Exploring a nanobody interface on a HEAT repeat protein

A histidine projected from one helix of the target, a HEAT repeat protein from Catenibacillus scindens. Its ring, able both to pack and to form hydrogen bonds, belonged to a site that mixed small nonpolar side chains with charged ones. The binder set against this site was a nanobody. All structures and binding effects described here were predicted from modelled interfaces, and none was measured.

Target sequence: MSKLDKVQKVVHKGKVHELVKLTQDKEEEIRMAAVSGLGEVGGDDGFNALIALLESEDEEIKIAAVKALAIVNNDHAETHLRYLMEHDSNPKIQEAIRKSLSILSKSSH

Starting nanobody: QVQLVESGGGLVQAGGSLRLSCAASGSISSGALWGWYRQAPGKQRELVAAILGRSWTEYADSVKGRFTLSRDNAKNTVYLQMNSLKPEDTAVYYCNVEDRGDYWGQGTQVTVSS

Predicted complex (target, then binder):
């Protein structure tokens, strides 16, 4: 069983704390899958973990958290993304935020 | 290479308090996951408390309301304030940091007498 398969099992079981540990894995692919998984599991706990990951100094982690906020089911995701867009001047982060905001506006009804 | 040094363990009567400290000797990213785990004799190591960044914390159900985890980024240190201690809190307490690697302290003994 691959490590990615283990991440998907953790997502299926909804184990937020295990996903949070995996966001700190040595392997980038595992970190990215874990962050995406937090968005899939969601809930207040998953959402709050994603918000904490926006504080990361790791550009790839931050981008992954921005992307996951587009799929997490939480009414406050857009507000946090707009705040980050005003306070993070990194062009890659800005582009990721625009994409996620576009996804969120299309799914809002 | 990160070294973690725990302190603050000891013997305390039930109902008492202890404050554990864990200081890192190396650079820890602001997005690292800090945690305290404990292991009692004959039991598996279990999560006590964890903190990610400034806004995400988790506590074992058995310690909620009694234990508080805090982080001092300037000192590269986390603290576990343990109040209303019970004999079942007796264990070796380990500090853990996950920051693209898994780092553990040597552990500090906490003994709660009745």
């Amino acid at each position: 069983m691959s490590k990615l398969d283990k991440v998907q099992k953790v997502v299926h079981k909804g184990k937020v704390h295990e996903l949070v540990k995996l966001t700190q894995d040595k392997e980038e692919e595992i970190r990215m899958a874990a962050v995406s998984g937090l968005g899939e599991v969601g809930g207040d706990d998953g959402f709050n973990a994603l918000i904490a990951l926006l504080e990361s100094e790791d550009e790839e982690i931050k981008i992954a958290a921005v992307k996951a906020l587009a799929i997490v089911n939480n009414d406050h995701a857009e507000t946090h993304l707009r705040y980050l867009m005003e306070h993070d001047s990194n062009p890659k982060i800005q582009e990721a935020i625009r994409k996620s905001l576009s996804i969120l506006s299309k799914s809002s009804h | 290479q990160v070294q973690l040094v725990e302190s603050g363990g000891g013997l305390v009567q039930a109902g008492g308090s202890l404050r554990l400290s864990c200081a890192a000797s190396g650079s820890i990213s602001s997005g690292a996951l800090w945690g305290w785990y404990r292991q009692a004799p004959g039991k598996q190591r279990e999560l006590v408390a964890a903190i990610l960044g400034r806004s995400w914390t988790e506590y074992a159900d058995s310690v909620k309301g009694r234990f508080t985890l805090s982080r001092d980024n300037a000192k590269n240190t986390v603290y576990l304030q343990m109040n209303s201690l019970k004999p079942e809190d007796t264990a070796v307490y380990y500090c853990n940091v996950e920051d693209r690697g898994d780092y553990w302290g040597q552990g500090t003994q906490v003994t709660v007498s009745s």

The histidine was target His17. Each step mutated the binder and was judged against the parent sequence, meaning the best design up to that point.

The first step put isoleucine in place of Trp56, a residue of the CDR2 loop that lay against target Val20, Asn48 and Ala49 and hydrogen-bonded to Asp45. The complex was predicted to be far looser than with the parent sequence. No reliable binding arrangement emerged, suggesting that a greasy side chain could not substitute for the broad ring.

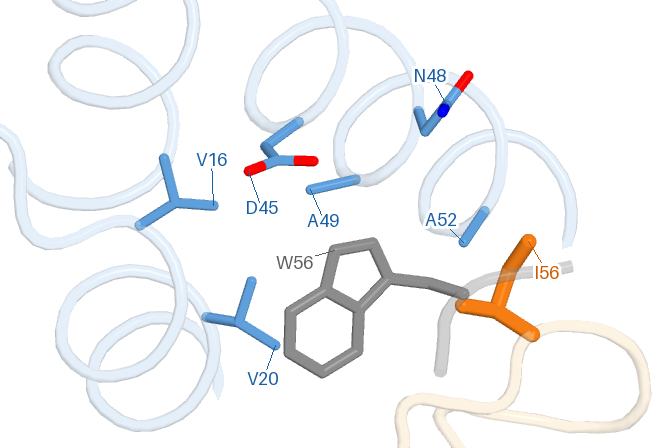
Isoleucine in place of Trp56 near target Val20, Asp45, Asn48 and Ala49, with the old side chain gray, the new one orange and target residues blue. Throughout, dashed lines are the polar contacts of just the one model drawn; a bond that most other predictions lack is treated as absent in the text.

Next came histidine in place of Leu52, which nestled against target Ala52 and Leu53. Judged against the parent sequence, the variant's modelled hold was much looser. Its placement was uncertain, perhaps because a polar ring suited this nonpolar patch poorly.

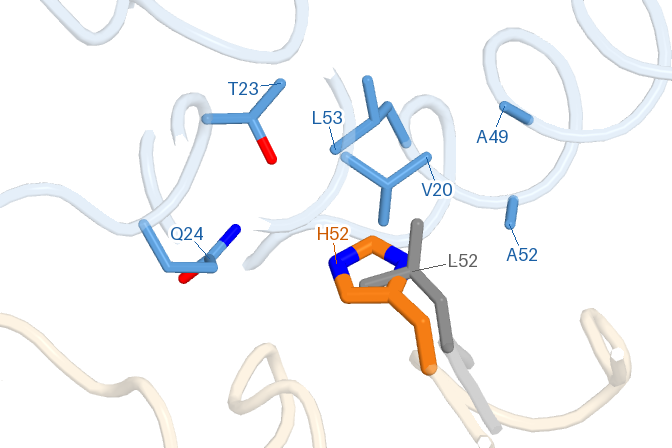
Histidine in place of Leu52, near target Val20, Ala52 and Leu53.

Step three tried leucine in place of Ser55, which grazed target Asn48, Ile51, Ala52 and Glu55. The binder was expected to hold on about as tightly as before, and serine stayed. Leucine found no lasting partner, so its extra bulk apparently went unused.

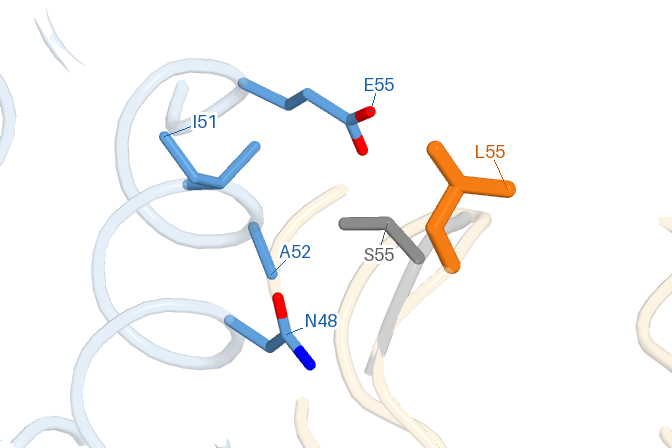
Leucine in place of Ser55, near target Asn48, Ile51, Ala52 and Glu55.

Step four combined aspartate in place of the same Ser55 with alanine in place of Ser30, a CDR1 residue hydrogen-bonded to target Glu57. Predicted binding fell sharply, and the binder could not be placed with confidence. The lost hydroxyl, the added acid near target Glu55, or both could have been responsible.

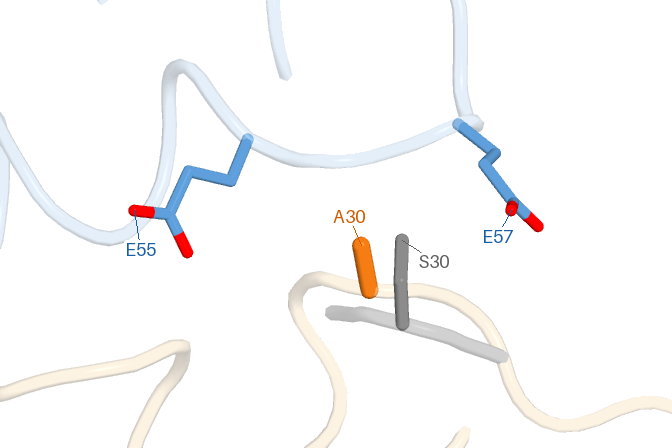
Alanine in place of Ser30, near target Glu55 and Glu57.

Step five returned to the contact with target Ala52 and Leu53, using valine in place of Leu52. This produced far looser computed binding and no dependable arrangement. Valine is nonpolar but shorter, so leucine's reach and shape probably mattered too.

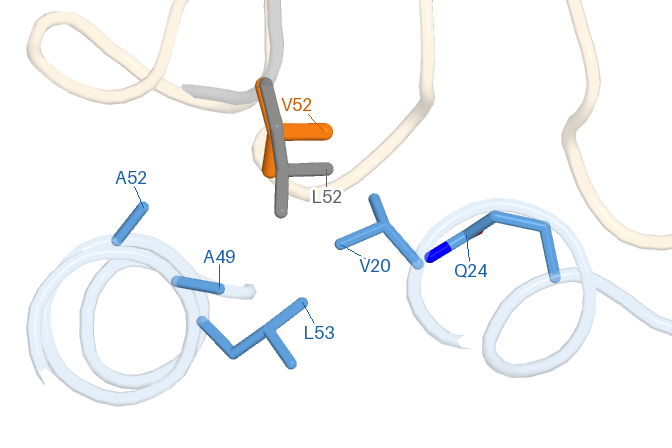
Valine in place of Leu52, near target Val20, Ala52 and Leu53.

Step six introduced arginine in place of Gly53, which only brushed target Glu55. The predicted complex was about as tight as with the parent sequence, and glycine stayed. Arginine lay against target Glu55, forming a salt bridge and a hydrogen bond to its backbone. Among other shifts, binder Arg54 lost its own backbone bond to that glutamate, so gains and losses may have cancelled.

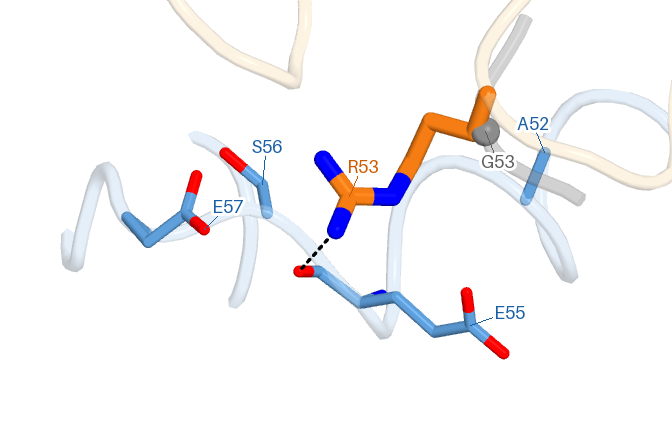
Arginine in place of Gly53, near target Glu55, Ser56 and Glu57.

Step seven placed serine in place of Trp56, the ring covering target Val20, Asn48 and Ala49. The modelled hold was far looser, with no settled fit. A small hydroxyl group presumably could not make up for so much packing surface.

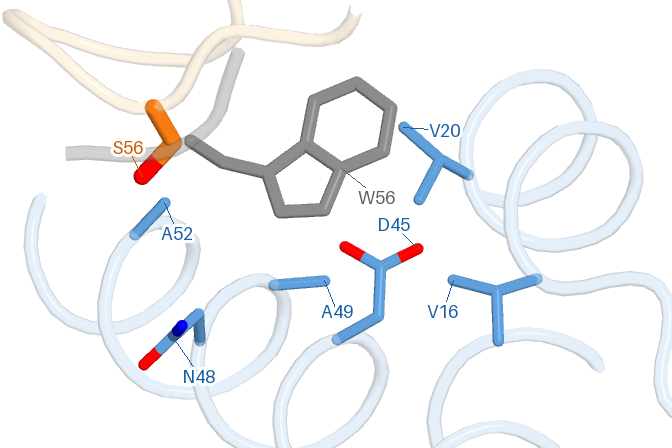
Serine in place of Trp56, laid onto the parent's pose near target Val20, Asp45, Asn48 and Ala49.

Step eight moved to CDR3, with aspartate in place of Glu98 and glutamine in place of Asp99. Glu98 had touched target Lys21 and Gln24, forming a salt bridge with the lysine, while Asp99 skimmed Gln24. The binder was predicted to hold on about equally well, and neither mutation was kept. Asp98 preserved the bridge and Gln99 remained peripheral. New links from binder Gly101 to target Gln24 and binder Asp102 to target Lys21 brought no evident benefit.

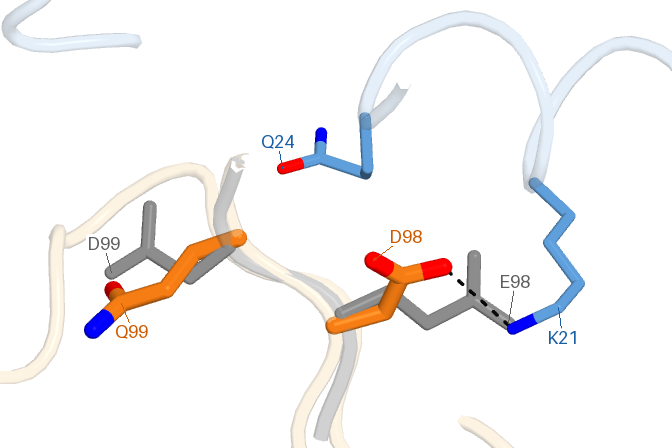
Aspartate in place of Glu98 and glutamine in place of Asp99, near target Lys21 and Gln24.

Step nine paired serine in place of Trp56, over the target's Val20 patch, with asparagine in place of Glu58, which leaned on target His17. Binding was expected to fall. No trustworthy arrangement appeared, and the missing ring was the likeliest cause, given the result for serine alone.

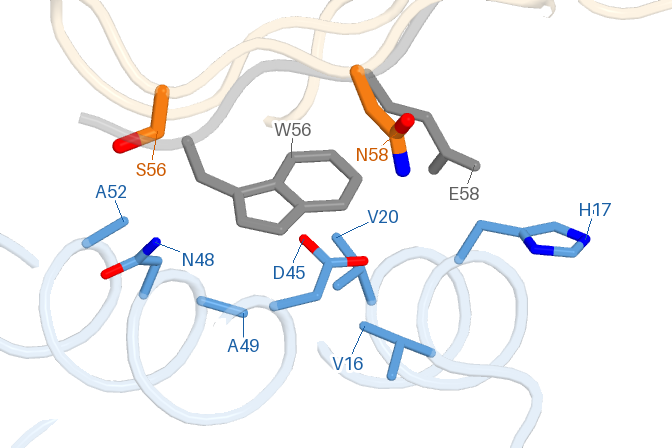
Serine in place of Trp56 and asparagine in place of Glu58, laid onto the parent's pose near target His17, Val20 and Asp45.

Step ten tested valine in place of Trp56, again facing target Val20, Asn48 and Ala49. It produced much looser predicted binding and left the binder's position unresolved. Like isoleucine, valine offered a branched shape where a flat one seemed to be needed.

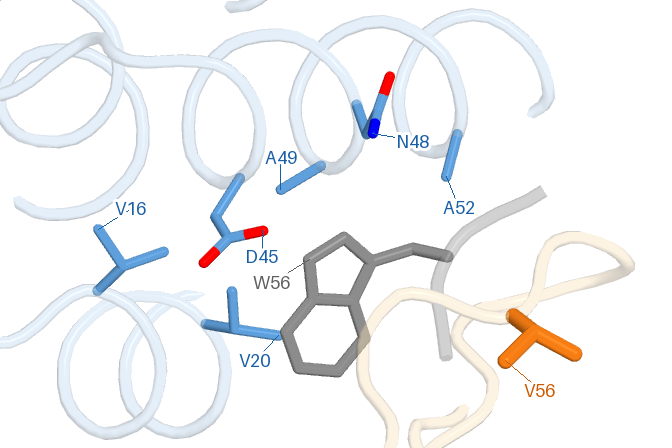
Valine in place of Trp56, near target Val20, Asp45, Asn48 and Ala49.

Step eleven brought histidine in place of Arg54, which met target Glu55 through packing and a backbone hydrogen bond, and tyrosine in place of Trp56 on the target's Val20 patch. The complex was predicted to be tighter, and this variant became the parent sequence. His54 kept arginine's contacts and added a side-chain hydrogen bond to target Glu55. Tyr56 spread across target Val16, Val20, Asp45, Asn48 and Ala49, while Tyr37 in the binder's framework gained a hydrogen bond to target His17. A retained aromatic face and extra polar contacts could explain the gain, though neither mutation was tested alone.

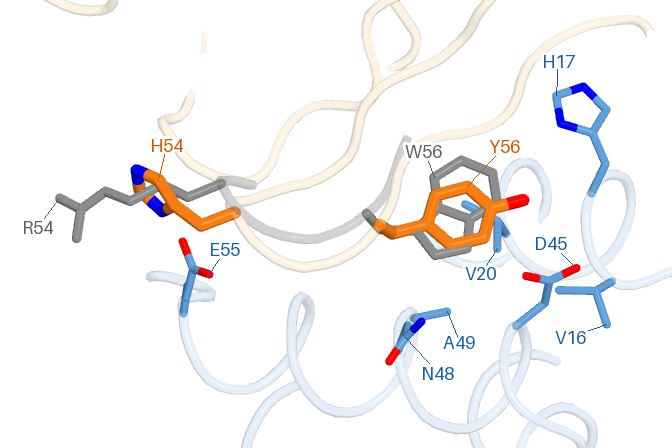
Histidine in place of Arg54 and tyrosine in place of Trp56, near target His17, Val20, Asp45 and Glu55.

Step twelve put tyrosine in place of Ala50, which scarcely reached target His17. Against the new parent sequence, the computed hold was far looser. Tyr50 hydrogen-bonded to target His17 and pressed against it and Val20, but binder Tyr37 and Glu58 lost their hydrogen bonds to the histidine, and binder Leu47 lost its packing there. The large ring probably crowded out better partners.

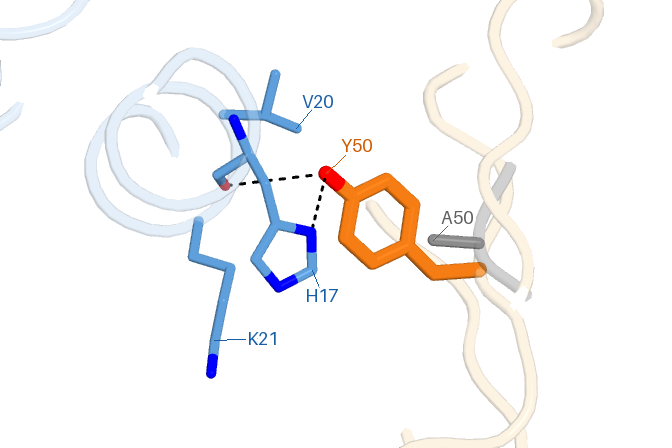
Tyrosine in place of Ala50, near target His17, Val20 and Lys21.

Step thirteen tried glutamate in place of Ser55, which by now rested on target Ile51 and Ala52. The binder was predicted to hold on more loosely. Glutamate kept only the Ile51 contact, and binder Tyr37 lost its bond to target His17, although some contacts formed elsewhere. An acid may have been unwelcome so near target Glu55.

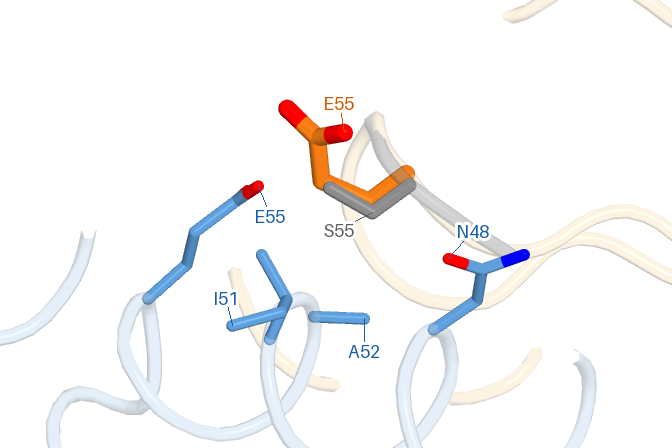
Glutamate in place of Ser55, near target Ile51, Ala52 and Glu55.

Step fourteen used methionine in place of Tyr56, which covered the patch around target Val20 and Ala49. The model expected binding to fall. The binder adopted a different pose, with Met56 against target Gly39, Glu40 and Ile71. A flexible chain apparently could not anchor the original site as a ring did.

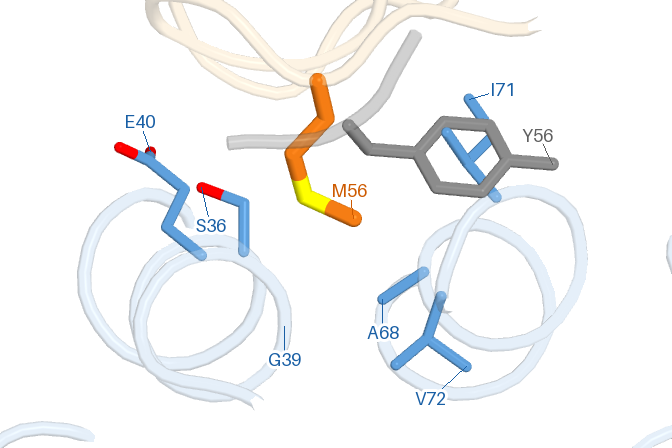
Methionine in place of Tyr56, with the parent binder laid onto the new pose near target Gly39, Glu40 and Ile71.

Step fifteen introduced asparagine in place of Glu98, which in this parent sequence touched target Gln24 but no longer bridged to Lys21. It produced tighter predicted binding and was carried forward. Asn98 contacted both target residues, and binder Gly101 gained a backbone-to-backbone hydrogen bond with target Gln24. The short, neutral amide may have seated the loop better. The Gly101 bond alone could not explain the gain, having also appeared in steps eight and thirteen.

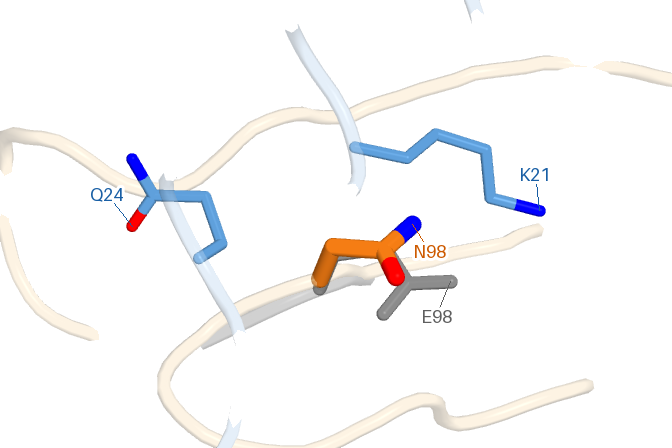
Asparagine in place of Glu98, near target Lys21 and Gln24.

Step sixteen put isoleucine in place of Glu58, which both touched and hydrogen-bonded to target His17. The modelled complex was tighter, and the mutation joined the parent sequence. Ile58 still lay against the histidine, which gained packing from binder Leu33 and a hydrogen bond from binder Tyr56. Snugger surroundings for the ring, and perhaps less negative charge near target Asp45, were plausible reasons.

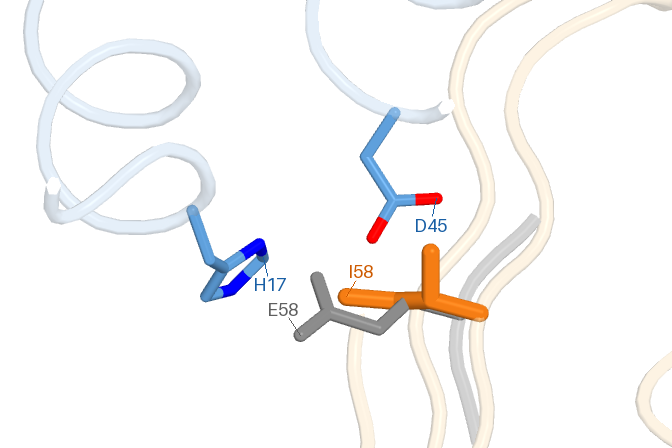
Isoleucine in place of Glu58, near target His17 and Asp45.

Step seventeen tested asparagine in place of Asp102, which made only glancing contact with target Lys21. The predicted hold was far looser, so aspartate stayed. Asn102 had no stable partner, and binder Leu33, Tyr37 and Leu47 lost contacts with target His17, even as binder Leu52 and Tyr56 gained others. Attraction to the lysine may have helped orient the binder, but the local contacts did not explain so large a drop.

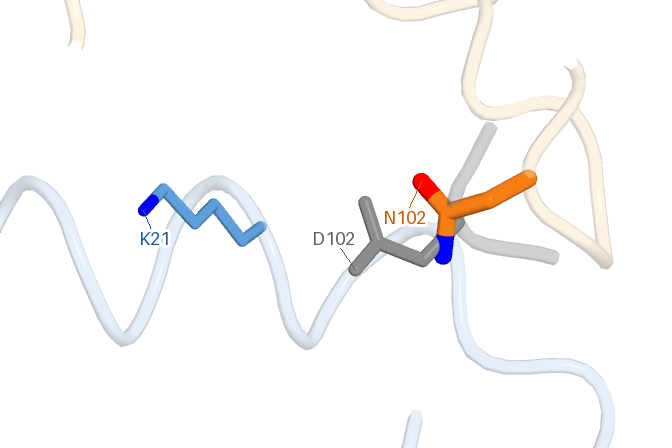
Asparagine in place of Asp102, near target Lys21.

The best design overall carried His54, Tyr56, Ile58 and Asn98, and was predicted to bind far better than the starting nanobody.

Final nanobody: QVQLVESGGGLVQAGGSLRLSCAASGSISSGALWGWYRQAPGKQRELVAAILGHSYTIYADSVKGRFTLSRDNAKNTVYLQMNSLKPEDTAVYYCNVNDRGDYWGQGTQVTVSS

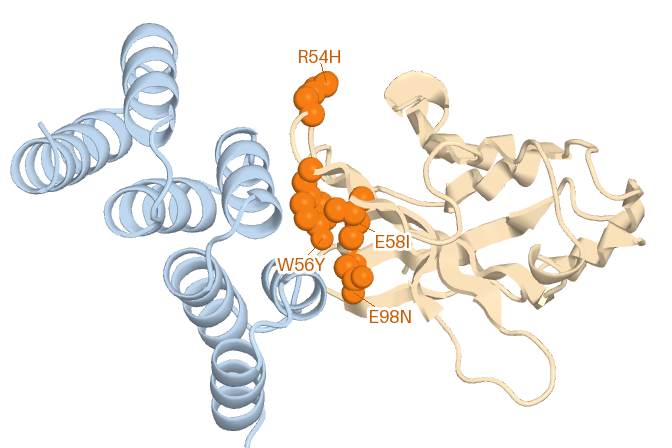
The whole final complex, with the target pale blue, the binder pale orange and the side chains that differ from the start as orange spheres.

The predictions favored an aromatic ring at binder position 56, over target Val20, Asn48 and Ala49, and leucine at binder position 52, against target Ala52 and Leu53. Target His17 was best surrounded by packing from binder Leu33, Leu47 and Ile58 and hydrogen bonds from Tyr37 and Tyr56, with a small Ala50 leaving room. Binder His54 supplied hydrogen bonds to target Glu55, though its separate worth was untested. In CDR3, the preference was for a short, neutral amide at 98 beside target Lys21 and Gln24, and a retained acid at 102. Binder Arg100 and Gly101 bonded to the backbone of target Gln24, and Arg100 also bridged to target Asp58.

The predictions argued against nonaromatic residues at binder position 56, shorter or polar ones at 52, a bulky ring at 50 and an acid at 55. They also gave reason to distrust any new contact that displaced the existing partners of target His17.